# Designing an antibody Fv against thioredoxin

The target is thioredoxin: MIKVMSPSALEEQTKERALVVFSAPAWCAPCRALKPHVEALSNEVDYPVVDVDIDEAEAIRVMYDVMSVPRIYEFVNGEPVRELKGRTILALRTELAAE

The starting heavy chain (HC) and light chain (LC), each numbered sequentially: VH: DVQLQESGPSLVKPSQTLSLTCSVTGDSIRNQQWSWIRKFPGNRLEYMGYVNVDGSTRYNPSLKSRISITRDTSKNQYYLDLNSVTTEDTATYYCANRRLFYWGQGTLVTVSA VL: DIVLTQSPATLSVTPGNSVSLSCRASQSLDDAFHWYQQKSHESPRLLIKYISQRMSGIPSRFSGSGSGTDFTLSINSVETEDFGMYFCQQFMSRNKTFGGGTKLEIK

Computed backbone of the complex, before any changes:
Amino acid sequence: MIKVMSPSALEEQTKERALVVFSAPAWCAPCRALKPHVEALSNEVDYPVVDVDIDEAEAIRVMYDVMSVPRIYEFVNGEPVRELKGRTILALRTELAAE
Amino acid sequence: DVQLQESGPSLVKPSQTLSLTCSVTGDSIRNQQWSWIRKFPGNRLEYMGYVNVDGSTRYNPSLKSRISITRDTSKNQYYLDLNSVTTEDTATYYCANRRLFYWGQGTLVTVSA
Amino acid sequence: DIVLTQSPATLSVTPGNSVSLSCRASQSLDDAFHWYQQKSHESPRLLIKYISQRMSGIPSRFSGSGSGTDFTLSINSVETEDFGMYFCQQFMSRNKTFGGGTKLEIK
């Protein structure tokens, strides 16, 4: 996964297709449980899977109004186009295939 | 290329609802987040709000629930409704994407008795 | 809301001279900061994104700099097509705000 902390770094990674994972690993147990699944997914897809820690990336958190974690968005051309609800690699594969 | 075009009345009476349409070409509106901005006489720009990909909205608090932004994905259009207008709502209204990278041409709406 | 204060309000310049436009924020921004140009009878155009990144098609005489609360738009050797309004914009907060603008006009 690719860690970003600023709005411009996020745009650079999302110029085309990308997944963006919002997390807070210091206090969010569901985020820690999700991490192995999104790491494994990042090794099998040919587009960036981006890690945003909301405790380190305040401007990004505010831009996308992230009020709870974890959140997973599919981005195309710098814009979030849908939120993914899966929390396992199998569920995420199924959602991504259903485009 | 994504293009945006505002349409609607140029004159609205006080206490009525100002209603505008943004027509989008070159992309589906369900693929992005879309905004309304206005420019008052005297060159002050005000961000009004946006609609998310899931249809949820976020509004400028100064508009005090007078504002509604909706969309019709079958027409590839999104809309602004501003209720209970006064002469202070006279402005040029722009549609744009959420990040404000592309803007429509703008439409002047005058609120006058 | 984050207040953006632009100065000067009006800047009169002879074509060929260079200028700097100032924007100061009421609190520190990340790179959540853009510059827009608006000519008469046109919509705003994104000129420079994320403080310093020129948009495609923007001449190299335009440059942006700054950090924290202080940001600058520089125009080297102003051309007649550059006259108009310039706005800064922040998106660090949910309620995006614009500066009051600087009018660049011919001297």

All structures here are computer models, and every effect on binding is predicted from them rather than measured.

## The light-chain loops and the target's strand

The first variant pairs LC D30N with LC M92K, and its predicted engagement of the target wanes sharply. In the starting design, D30 in CDR-L1 rests against target P7 and A59, and M92 in CDR-L3 against target E58 and A59. The variant yields no reliable bound structure. Removing a negative charge while adding a positive one may upset this patch, but the two effects cannot be separated.

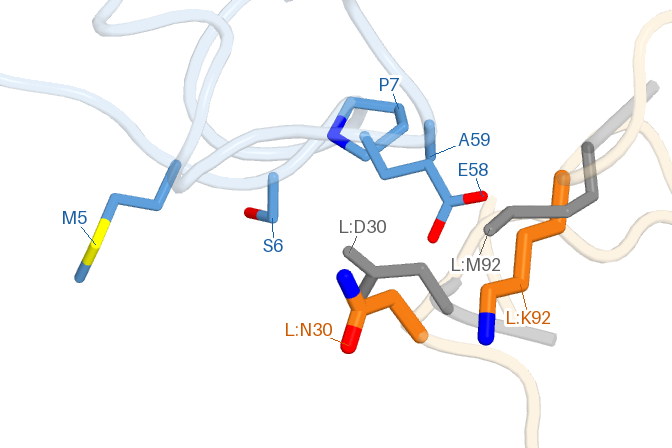
LC D30N and M92K near target P7, E58 and A59, with old side chains in gray, new ones in orange and target residues in blue. The close-ups each come from a single predicted structure, whose polar contacts are dashed; the discussion ignores those that don't recur across predictions.

HC V53T, in CDR-H2, brings no real change in predicted affinity. Valine lies against V81 in a target strand. Threonine, similar in shape, keeps that contact and adds a hydrogen bond to the backbone of target P80. The bond may only repay the cost of taking a hydroxyl out of water.

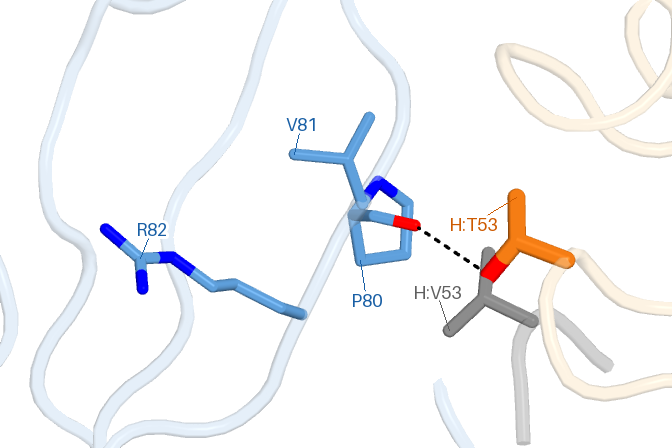
HC V53T beside target P80, V81 and R82.

With LC S93G, modelled binding holds about steady. Serine and glycine both just graze target V62, so this CDR-L3 side chain seems to contribute little here.

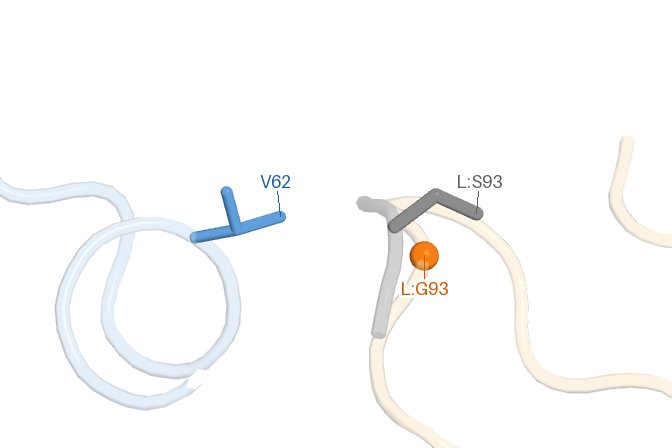
LC S93G beside target V62.

Combining HC N97S, HC R99A and LC Y50W makes the predicted grip far looser, and the model cannot settle on a complex. N97 only brushes target E79 in the incumbent, but R99 in CDR-H3 forms salt bridges to target E11 and E79 and a hydrogen bond to the backbone of N77. LC Y50, in CDR-L2, covers target P7, S8 and E11 and hydrogen-bonds to E11. Alanine cannot supply the charge and tryptophan lacks the hydroxyl, so either could be responsible.

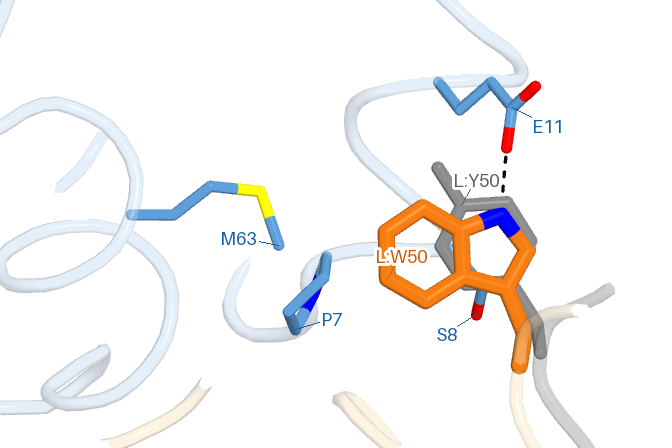
LC Y50W with target P7, S8, E11 and M63.

LC S93A is predicted to be roughly level with the incumbent. Alanine skims target V62 as serine does. Elsewhere, LC D31 gains a hydrogen bond to target S6 and LC K49 loses some contact with target E11, to no evident net effect.

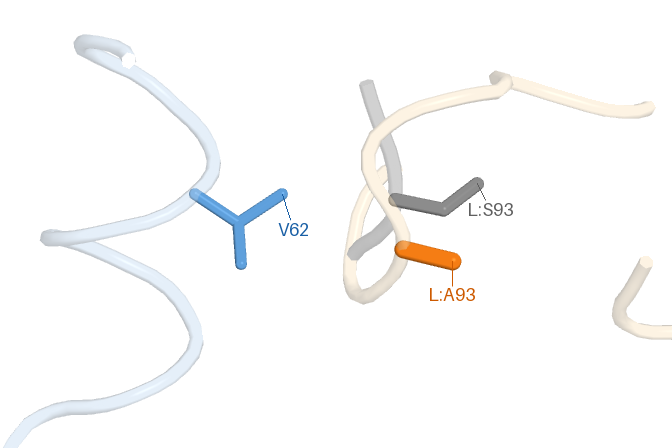
LC S93A beside target V62.

The HC V53Y variant shows better predicted binding. Where valine reaches only target V81, tyrosine spreads across P80, V81 and R82. Since threonine's extra hydrogen bond made little difference, broader coverage of the strand is the likely benefit. This variant becomes the incumbent.

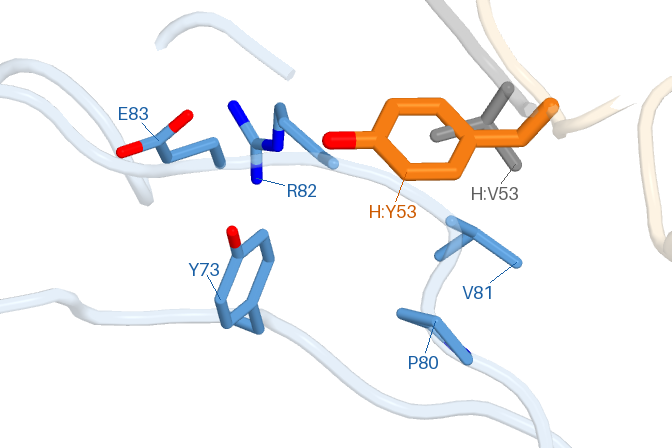
HC V53Y along target P80 through E83, with target Y73 also shown.

## The serines and glutamate of the N-terminal helix

Predicted engagement wanes with LC D31G. The CDR-L1 aspartate hydrogen-bonds to both the side chain and backbone of target S8, while glycine makes no lasting contact. A carboxylate suits the start of a helix, where backbone NH groups lack partners, and losing it probably explains the decline.

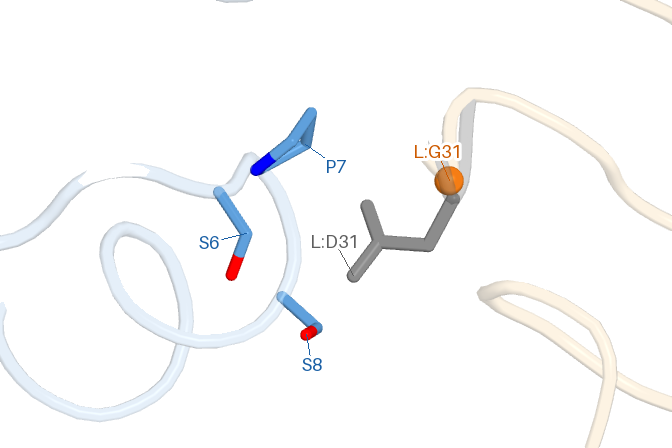
LC D31G near target S6, P7 and S8.

HC F101Y together with LC K96A gives a gain in computed affinity. Phenylalanine in CDR-H3 already leans on target E11, and tyrosine keeps that contact while adding a hydrogen bond. Neither lysine nor alanine at LC 96 touches the target consistently. LC D30 and A32 also gain contact with target P7 and LC D31 bonds to target S6, while LC F91 slips off target M63. The new hydroxyl is an appealing explanation, but it is not tested alone. Both substitutions carry forward.

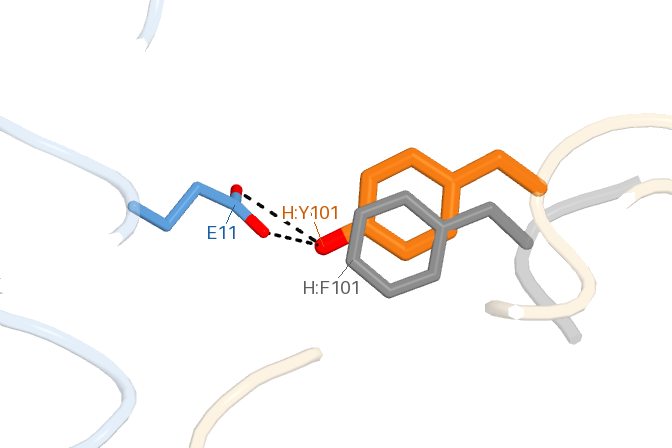
HC F101Y beside target E11.

With HC R99K, predicted binding improves. Arginine bridges target E11 and E79 and bonds to the backbone of N77. Lysine keeps the E11 salt bridge, still lies against E79, and hydrogen-bonds instead to target Y64 and the backbone of G78. HC Q33 and Y53 also gain bonds to the target backbone at P80 and E83, respectively. The compact amine may let the heavy chain sit better along the strand, even with a salt bridge gone. K99 joins the incumbent.

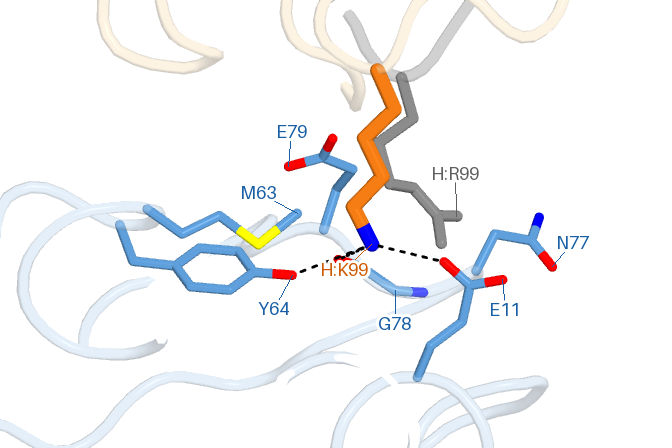
HC R99K among target E11, Y64, N77, G78 and E79.

The variant carrying HC Y53R, LC A32G and LC K49E has a far looser predicted grip, with no dependable binding geometry. It alters the tyrosine covering target P80 to R82, the alanine touching target P7, and the framework lysine paired with target E11. Putting glutamate opposite E11 should turn attraction into repulsion, and arginine would face the target's own R82. Any of the three could contribute.

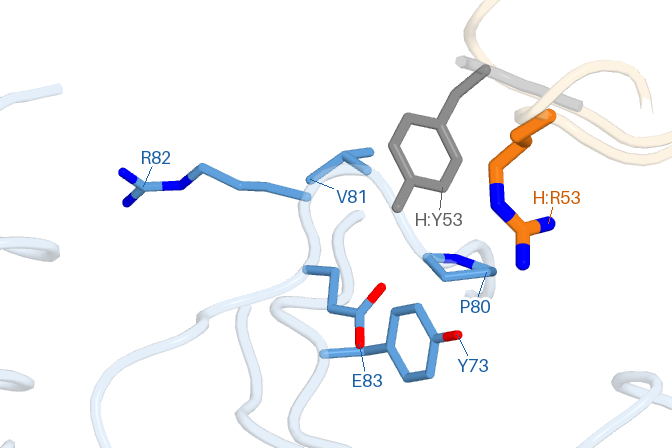
HC Y53R near target Y73 and P80 through E83.

## Around the target's V62 to D65 stretch

HC Q32F, LC F91P and LC R94V together are a predicted improvement on the incumbent. Q32 in CDR-H1 has no lasting contact by this point, and phenylalanine merely grazes target N77. In CDR-L3, proline touches target M63, as phenylalanine does, while valine gives up arginine's faint contacts with target V62 and D65.

These direct contacts do little to explain the gain. Elsewhere, HC Y50 now hydrogen-bonds to target D65, HC K99 settles against target Y64 and LC M92 meets target V62, suggesting a subtle reseating of the loops. All three substitutions are kept, with no way to credit just one.

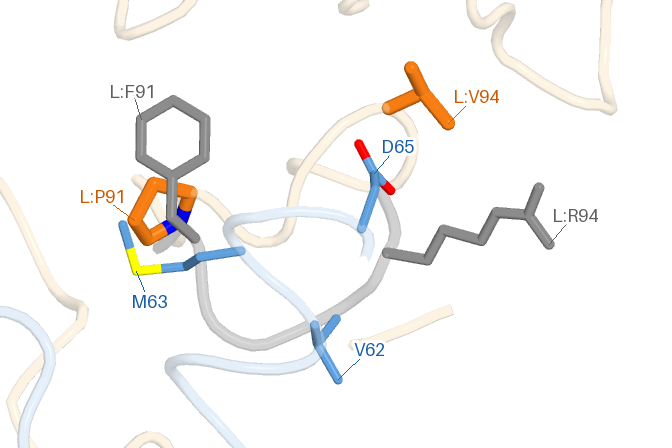
LC F91P and R94V near target V62, M63 and D65.

The variant with HC R58M and LC D31E shows poorer predicted binding. Methionine in CDR-H2 makes fuller contact with target D65 and M67 than arginine does. Glutamate keeps aspartate's hydrogen bonds to target S8 and touches P7, but loses the bond to S6. HC F32 gains contact with target E79 as HC K99 loses it, HC Q33 loses its bond to target P80, and LC D30 leaves target P7. The longer acid may push the interface out of register, though methionine could share the blame.

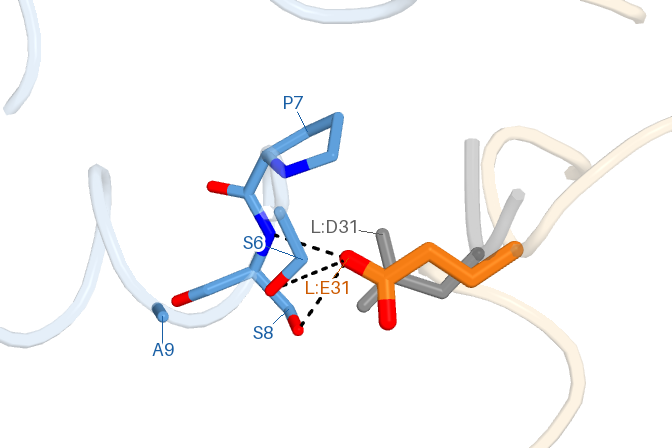
LC D31E beside target S6, P7, S8 and A9.

## The N-terminal helix and the strand edge

With HC K99R and LC K49H, predicted engagement falls steeply. Arginine keeps the salt bridge to target E11 but trades the bonds to Y64 and G78 for one to N77. Histidine, usually uncharged, touches E11 without replacing LC K49's salt bridge, and HC Y101 loses E11 altogether. Arginine has already fared worse than lysine at HC 99, and the thinner network around E11 plausibly deepens the loss.

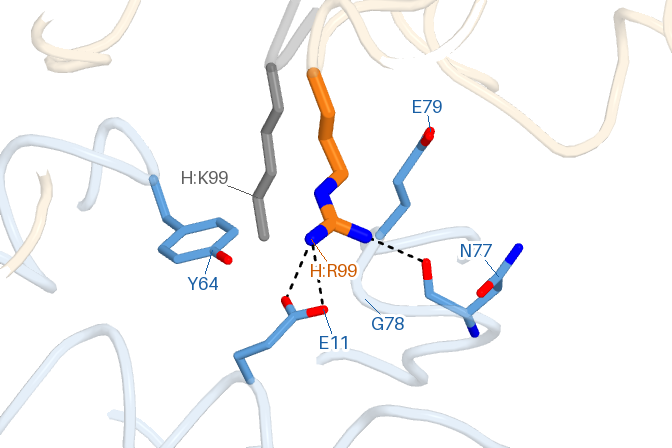
HC K99R among target E11, Y64, N77, G78 and E79.

LC D31H alone causes a large loss in computed affinity. Aspartate's hydrogen bonds to target S6 and S8 vanish, histidine only brushes P7, and LC D30 loses its own contact with P7. This position appears to need a short, negatively charged hydrogen-bond acceptor, which neither glycine nor a bulky ring provides.

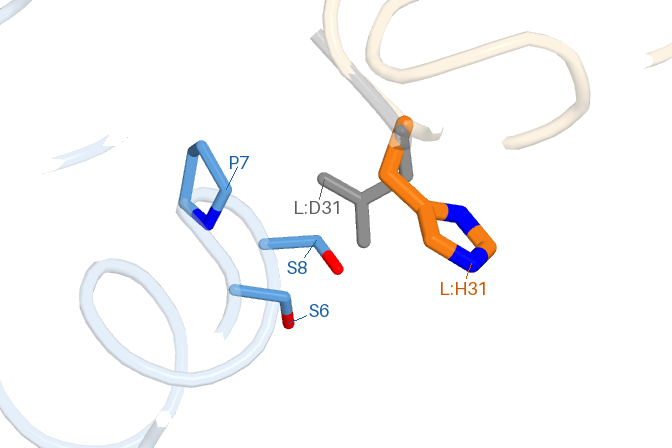
LC D31H near target S6, P7 and S8.

With HC Q33Y, in CDR-H1, modelled binding stays about the same. Both residues touch target E79 and hydrogen-bond to the backbone of P80. Tyrosine adds contact with P80 for no clear benefit, so glutamine stays.

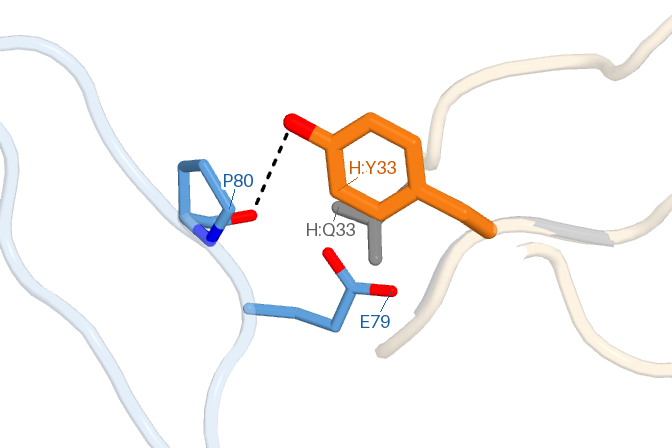
HC Q33Y beside target E79 and P80.

## What thioredoxin wants from a binder

The best design carries HC Q32F, V53Y, R99K and F101Y, plus LC F91P, R94V and K96A. Its modelled interface is confident, and it is predicted to bind far better than the starting design.

Its sequence is: VH: DVQLQESGPSLVKPSQTLSLTCSVTGDSIRNFQWSWIRKFPGNRLEYMGYVNYDGSTRYNPSLKSRISITRDTSKNQYYLDLNSVTTEDTATYYCANRKLYYWGQGTLVTVSA VL: DIVLTQSPATLSVTPGNSVSLSCRASQSLDDAFHWYQQKSHESPRLLIKYISQRMSGIPSRFSGSGSGTDFTLSINSVETEDFGMYFCQQPMSVNATFGGGTKLEIK

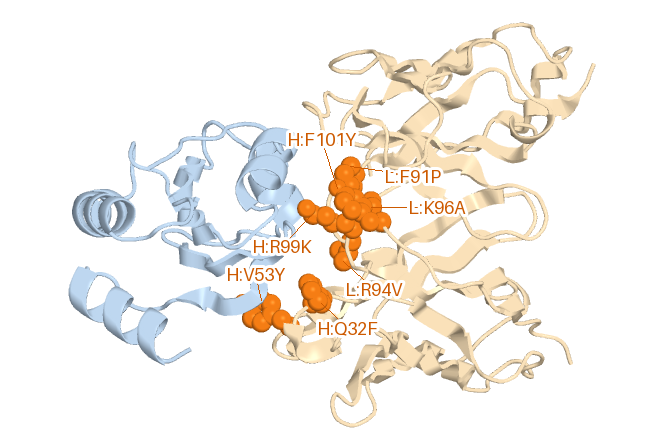
The final complex, with the target in pale blue, the binder in pale orange and side chains that differ from the start as orange spheres.

The predictions favor surrounding target E11 with positive charges and hydroxyls: lysines at HC 99 and LC 49, and tyrosines at HC 101 and LC 50. Lysine is preferred to arginine at HC 99, where it also reaches target Y64 and G78. At target S6 and S8, they favor an aspartate at LC 31.

Along the target's P80 to R82 strand, they favor a broad aromatic side chain at HC 53, with HC Q33 bonding to the backbone. Around target A59 to D65, the best model has nonpolar LC P91 and M92 against the hydrophobic residues, and hydroxyls from HC Y50 and LC S93 at D65, although serine was replaceable earlier. HC R98, never varied, links the backbone of target M63 with E79.

The predictions argue against replacing LC D31 and against combinations that strip positive charge from around target E11. They also give no reason to add a contact for its own sake, since an extra hydrogen bond or a larger ring can leave modelled binding where it was.